# Changing a minibinder against an HphA C-terminal domain-containing protein

The target is an HphA C-terminal domain-containing protein from Morganellaceae, possibly just one domain of it.

Target sequence: MGIENQYIDIGQVPNAEVYFGEWAQKKPDKSDITHTVFYLGKDVTTNMPKNGTATYTVKGLSQYNGSNLLSGELVADFDSQKLNGSLSNSSLNIGIDANINNDAGFSGKATANGSVNGTTDGKFYGDAASSLAGIAKFDSDRNKDTAFGGNKQ

Starting binder: EFFSFNGPPLEGIEAHFDDDMTDEQQRIIQYIVLYMKKNGIISLRLNYWEIIKVVEEVIKELQ

Structure prediction before any mutation:
């Protein structure tokens, strides 16, 4: 009888039906670690701000162990349609450099620890983009894949 | 057996999953989210056996 060493971590964005999380599926070969991330939510924003900036307080999950929650800030500039910032814990920093799309989505570049290049994508939720959630993925180092979410300050 | 259920997806939730996730894994995540919503849980960590228990509870409630 083989029992897979799987776990799921899920967090909720406060006061929103928006969730983000991870599923780890370890294969028997210890060099091949599968780590998948996700987000989901209700009420994708339909009235995105057209100008100004907003700062989001965000939390993140990446190989979460009970004490290594990532924290940080992302700044949306609705004039330039950019979303920039970072979130970190003691061993991992995730940088986000994304474009805000016409469908209340965002997509772009992510970096891990300033050196591993990856991608990010996500969505804004709620009235006037009150919340967001997304993921950062690193095809060359899946251990650093991160799910995040948060609210406008 | 744990992954054989093909119940309907949750209404009103738009989800984005990693391309590597199977349809069954995606459905399981949606059921866990329903469980969290119904029980007022804002953060959750489940091992393999706990996933089975939560999914079975949600399926029972949907039937």
């Amino acid at each position: 009888m083989g029992i897979e060493n799987q776990y799921i971590d899920i967090g909720q964005v406060p006061n929103a039906e928006v969730y983000f999380g991870e599923w780890a599926q370890k294969k028997p070969d210890k060099s091949d670690i599968t780590h998948t991330v996700f987000y989901l939510g209700k009420d994708v924003t339909t009235n995105m701000p057209k100008n100004g900036t907003a700062t989001y307080t965000v939390k993140g999950l990446s190989q979460y162990n009970g004490s290594n929650l990532l924290s940080g800030e992302l700044v949306a500039d609705f004039d330039s349609q950019k979303l920039n910032g970072s979130l970190s814990n003691s061993s991992l920093n995730i940088g986000i450099d994304a474009n805000i799309n016409n469908d209340a989505g965002f997509s772009g570049k992510a970096t891990a620890n300033g050196s591993v290049n990856g991608t990010t994508d996500g969505k804004f939720y709620g009235d006037a983009a009150s919340s967001l959630a997304g993921i950062a993925k690193f095809d060359s180092d899946r251990n650093k894949d991160t799910a995040f979410g948060g609210n406008k300050q | 057996e744990f992954f054989s259920f093909n119940g309907p997806p949750l209404e009103g939730i738009e989800a984005h999953f990693d391309d590597d996730m199977t349809d069954e894994q995606q459905r399981i995540i949606q059921y866990i989210v329903l469980y969290m919503k119904k029980n007022g849980i804002i953060s959750l960590r489940l091992n393999y056996w706990e996933i089975i228990k939560v999914v079975e509870e949600v399926i029972k409630e949907l039937q």

All structures and effects below come from computational prediction rather than measurement, so real binding may differ.

## D20L

With D20L, the predicted association of this binder with the target seems to hold. Binder D20 sits in a loop and forms a salt bridge with target R142. Leucine gives that up and only grazes target I33, T36 and R142. Elsewhere, binder F2 and Y48 gain packing, while Y48 loses a backbone hydrogen bond. The salt bridge looks dispensable, as exposed ones often are. The starting design remains the template, the best design so far.

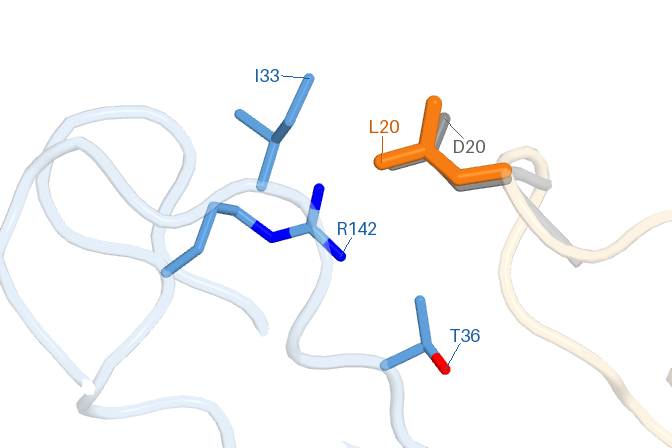
D20L near target I33, T36 and R142, with the old side chain in gray, the new one in orange and target residues in blue. Here and below, any dashes link polar atoms that lie close in one sampled model; the description keeps to bonds found in a majority of the models.

## L46G

Of the two, the template and the L46G candidate, the better predicted binder is the template. Binder L46, in the second strand, makes a backbone hydrogen bond with target I8. Glycine keeps it, so the contacts don't explain the drop. My inference is that leucine supports the strand or the binder's core, whereas glycine leaves a gap and a more flexible backbone.

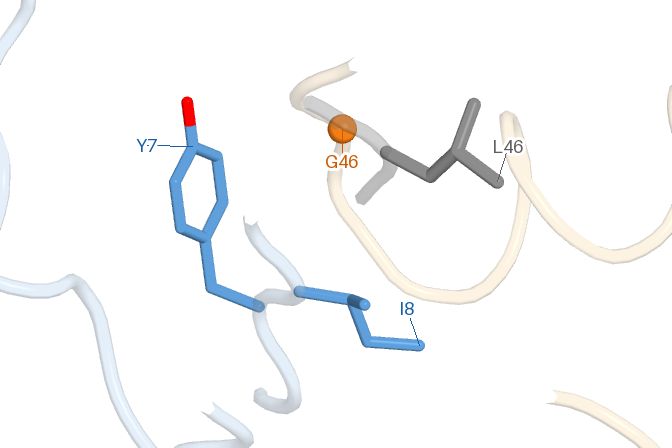
L46G beside target Y7 and I8.

## D18E+I28K+I41R

What D18E+I28K+I41R does, basically, is reduce predicted binding by a lot. The candidate has no reliable docked arrangement, so only the old contacts can be read. Binder D18, in a loop, packs against target T36, pairs its backbone with V37 and forms a salt bridge with R142. Binder I28, in the first helix, rests on target W23, while loop residue I41 only brushes target Q12.

Putting a charge on the hydrophobic contact with W23 is a plausible culprit, but the changes can't be separated.

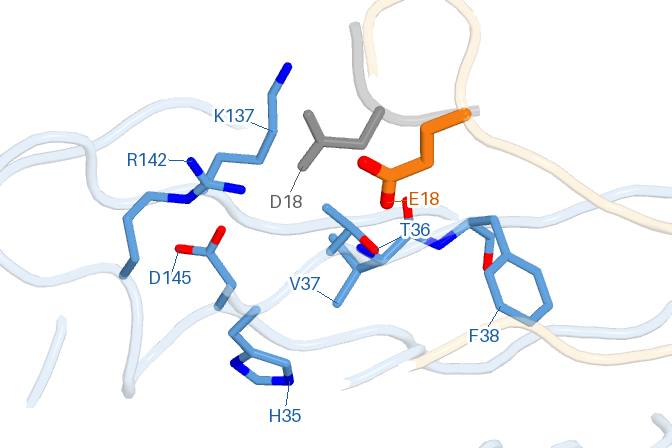
D18E with the candidate overlaid on the template's pose, near target T36, V37, R142 and D145.

## F3W+M36I+I42V

Next I look at F3W+M36I+I42V. Predicted call: it reduces binding. Binder position 3, in a loop, has no lasting target contact with either side chain. In the first helix, isoleucine at 36 packs against target I10 and Y19, as methionine does. Valine at loop position 42 keeps the backbone hydrogen bond with target Q12 but loses the packing against it.

That loss is a weak explanation, since binder Y48 also gains packing on target I3. A β-branched residue may suit the helix less well than methionine, though nothing isolates that effect.

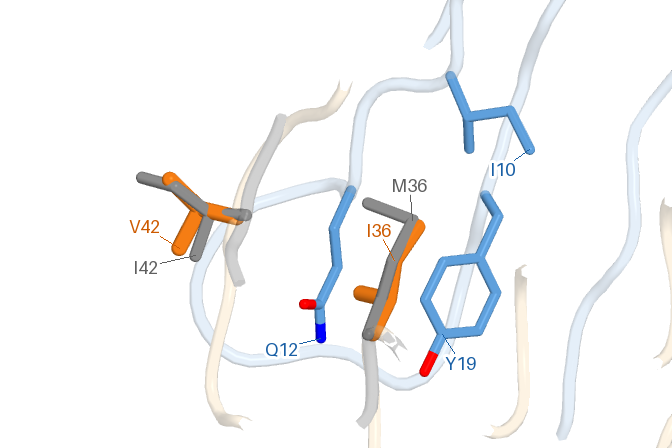
M36I and I42V with target I10, Q12 and Y19.

## R27S

With R27S, the predicted association seems to improve. Position 27 is in the binder's first helix, and neither arginine nor serine makes a consistent contact with the target. The only contact difference is that binder K37 stops packing against target E17, which doesn't explain a gain. The effect may be indirect, through the binder's shape or charge. R27S goes into the template.

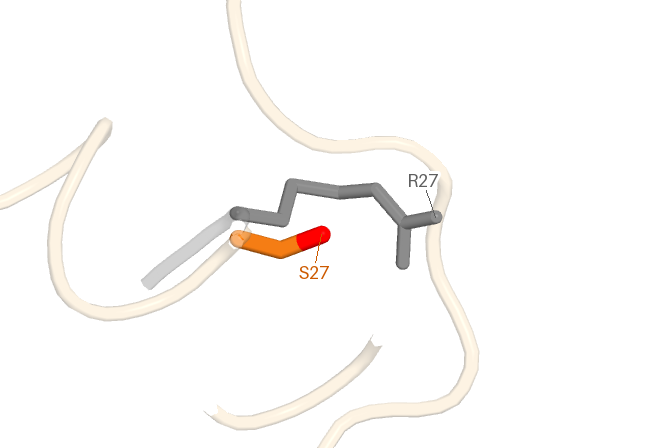
R27S, with no target residue close enough to draw.

## A15P+D19P+Q26R

Between the template and A15P+D19P+Q26R, the candidate is predicted to be the better binder. Proline at 15, in the binder's first strand, packs against target L40 just as alanine does. Loop position 19 goes from no stable contact to lightly touching target K137. Helix position 26 has no lasting target contact before or after.

Proline restricts the backbone, so these two may help hold the segment in its bound shape. That is an inference, and no single change can take the credit. All three join the template.

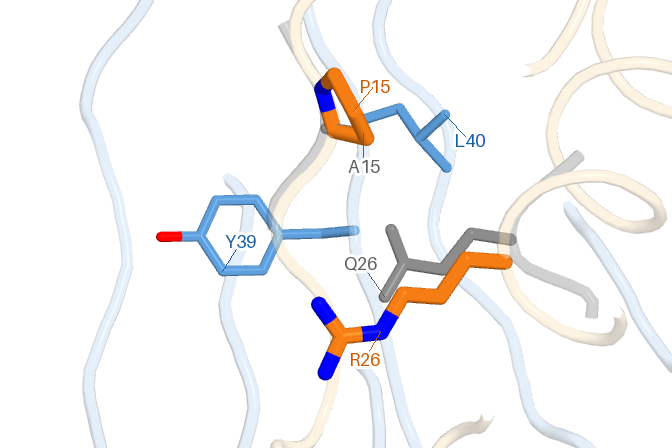
A15P and Q26R, shown with target Y39 and L40.

## P9E+H16N+D20R

Basically, P9E+H16N+D20R leaves predicted binding about where it is. Binder loop position 9 has no steady contact either way. In the first strand, N16 preserves the histidine's backbone pairing and packing with target Y39 and adds a hydrogen bond to that backbone, but loses the packing on target K123.

Binder R20 trades the salt bridge with target R142 for one with D139, while packing against R142 and sitting near the like charges of K137 and R142. Binder D18 also loses its bonds to target V37 and R142. Gains and losses may cancel, or this edge may simply be tolerant. The template stays.

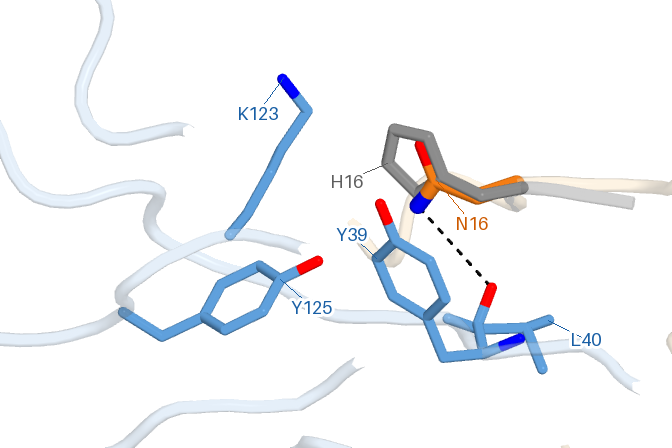
H16N near target Y39, L40, K123 and Y125.

## Y48L

Now Y48L. Predicted call: essentially no effect on binding. Binder Y48, in the second helix, packs on target I3 and makes a backbone hydrogen bond with Q6. Leucine retains the packing without that bond, suggesting that a nonaromatic hydrophobic side chain is enough here. The template keeps tyrosine.

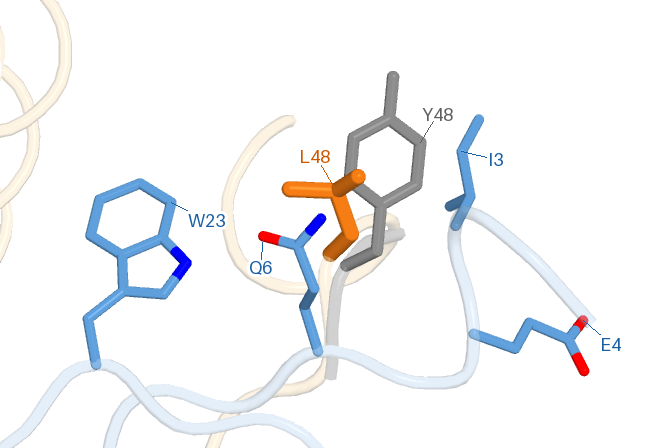
Y48L with target I3, E4, Q6 and W23.

## F17N+L46R+I51L

With F17N+L46R+I51L, the predicted association seems to deteriorate sharply. Binder F17, in the first strand, packs against target F38, and the small, polar asparagine loses that contact. R46 keeps the backbone bond to target I8 but puts a charge where leucine may support the fold. In the second helix, L51 still packs on target I8 and also reaches W23.

Around position 17, binder E11, P15 and D18 lose contacts, despite gains elsewhere. I suspect that the first strand loosens without its aromatic anchor, though L46R could also account for much of the drop.

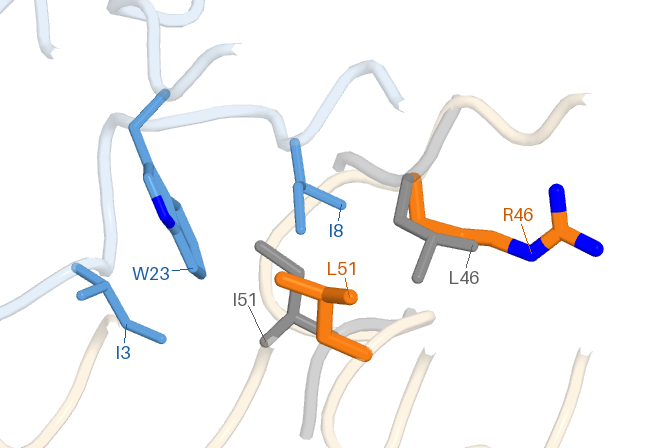
L46R and I51L near target I3, I8 and W23.

## I41T

Of the template and the I41T candidate, neither is clearly the better predicted binder. Both side chains at this binder loop position only skim target Q12, which probably explains why a polar one is tolerated. Binder I42 loses its packing on Q12, and D18 its backbone bond to target V37, without evident cost. The template is unchanged.

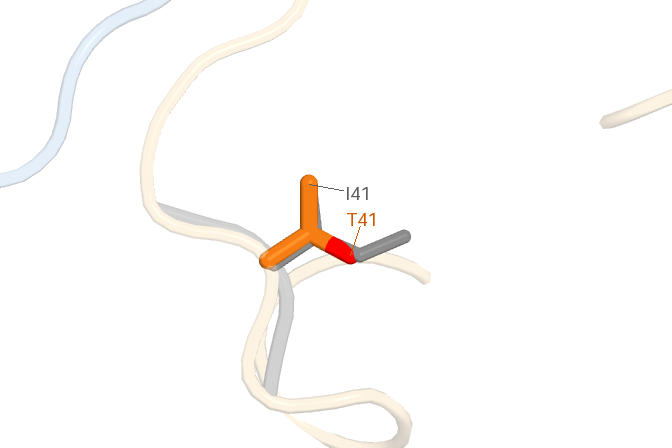
I41T, with no target residue near enough to show.

## F17V+V33F+L44F

What F17V+V33F+L44F does is greatly reduce predicted binding. No trustworthy bound structure emerges. In the template, binder F17 lies against target F38, helix residue V33 packs on target Y19 and L40, and strand residue L44 pairs its backbone with target I10.

Valine may be too small at 17, while the new phenylalanines may crowd positions sized for smaller residues. Any of these could be responsible.

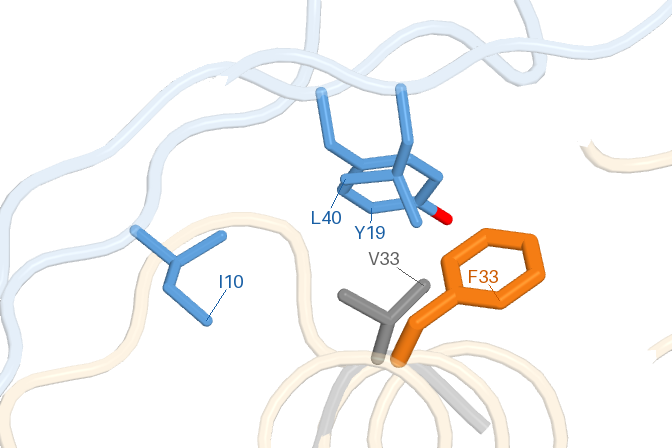
V33F with target I10, Y19 and L40.

## P19D+I42K+Y48F

On to P19D+I42K+Y48F. Predicted call: binding stays about the same. Restoring binder D19 removes the faint contact with target K137, and neighboring D18 loses its backbone bond to target V37. Binder K42 keeps the backbone bond with target Q12 but not the packing. Binder F48 preserves tyrosine's contacts with target I3 and Q6.

Unless the effects cancel, neither the proline at 19 nor the hydroxyl at 48 seems essential. It also looks less likely that lost Q12 packing explains the F3W+M36I+I42V result. None of these changes is kept.

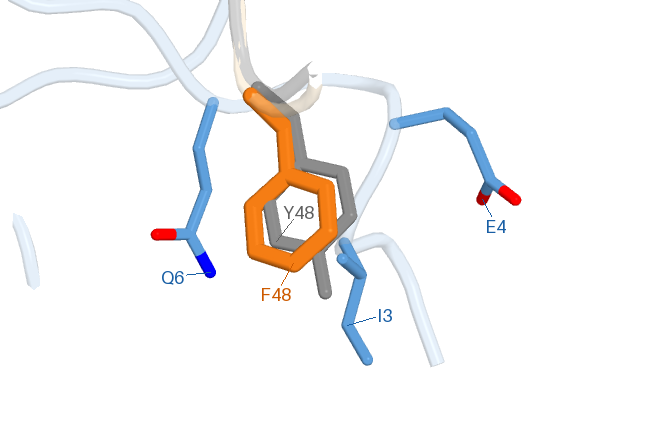
Y48F beside target I3, E4 and Q6.

## E11W+P15A+D18E

With E11W+P15A+D18E, the predicted association seems to weaken. Binder loop residue E11 has a hydrogen bond involving the backbone with target K42, which tryptophan barely reaches. Binder A15 still packs on target L40 but lacks proline's rigidity.

Binder E18 keeps the salt bridge to target R142 and stays near the like charge of D145. It now hydrogen bonds to T36 and packs on V37 and K137, losing the backbone pairing with V37. That pairing also disappears in candidates with unchanged predicted binding, so it is unlikely to be the whole explanation. Blame can't be assigned to one change.

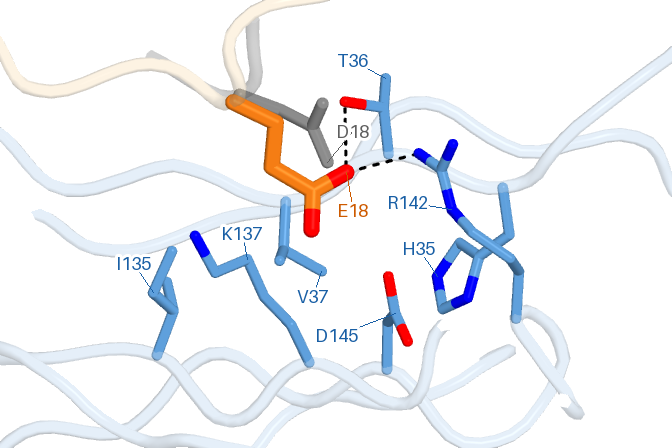
D18E among target T36, V37, K137, R142 and D145.

## K37A

Of the template and K37A, the template is expected to bind better. Binder K37, in the first helix, forms a salt bridge with target E17, despite lying near target K42. Alanine removes both the attraction and the repulsion and only grazes target Y19. Since this is a lone change, the salt bridge seems worth more than the repulsion costs.

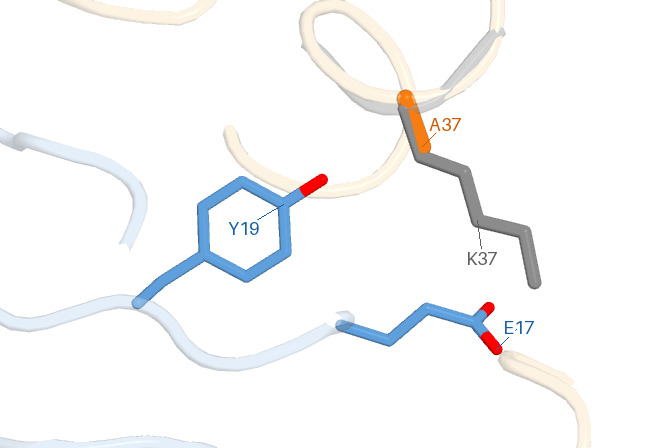
K37A with target E17 and Y19.

## L44V+L46A+I51V

What L44V+L46A+I51V does, basically, is lower predicted binding. Binder V44 and A46 keep the second strand's backbone bonds to target I10 and I8. However, V51 hardly reaches target I8, where isoleucine packs properly. Binder I29 also loses I8 while gaining target L40, among other shifts.

Every change shrinks a hydrophobic side chain, so underpacking around target I8 and inside the binder is a reasonable inference. It fits the L46G result too.

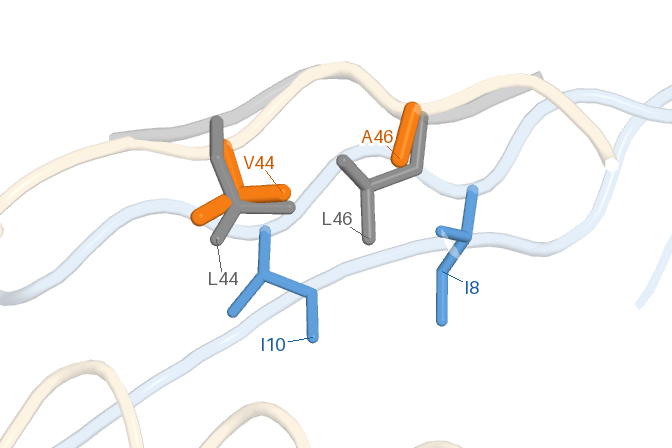
L44V and L46A alongside target I8 and I10.

## I41H

Here I look at I41H. Predicted call: no real difference in binding. Like isoleucine and threonine, histidine at this binder loop position makes only glancing contact with target Q12. Binder I42 again loses its Q12 packing with no apparent penalty. The template stays.

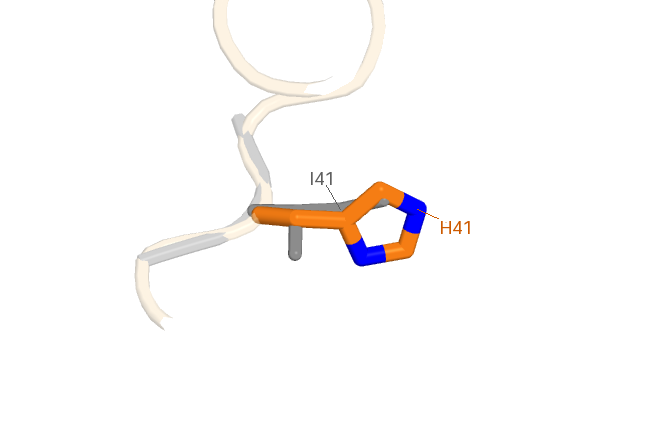
I41H, with no target residue within drawing range.

## The resulting design and what the target wants

The best design carries A15P+D19P+Q26R+R27S. It is predicted to bind far better than the starting design, with a confidently modelled interface.

Final binder: EFFSFNGPPLEGIEPHFDPDMTDEQRSIIQYIVLYMKKNGIISLRLNYWEIIKVVEEVIKELQ

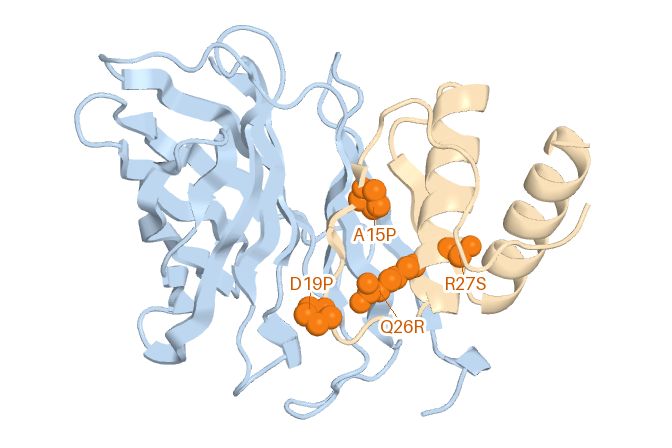
The whole final complex, with the target in pale blue, the binder in pale orange and side chains that differ from the start as orange spheres.

The predictions favor a binder that pairs with two target strand edges. Binder E14 and H16 bond to the backbone of target G41 and Y39, while binder I42, L44 and L46 bond to target Q12, I10 and I8. Beside that pairing, binder R45 forms a salt bridge with target D9, though it is never varied.

Between those edges, the models favor well-fitted hydrophobic side chains. Binder F17 sits on target F38, I28 and I29 on W23, V33 on Y19 and L40, M36 on I10 and Y19, and I51 on I8. Most evidence here comes from combined changes. The clearest single-change results favor leucine over glycine at binder 46 and a lysine at 37 facing target E17.

Keep S27 and the P15, P19 and R26 combination, whose predicted benefit may be indirect. Binder 20 tolerates different charges, 41 accepts threonine or histidine, and 48 accepts leucine or phenylalanine. The predictions argue against shrinking the hydrophobic residues, putting charges among them or crowding them with large rings. They also warrant caution with D18E, which appears only in combinations predicted to bind worse.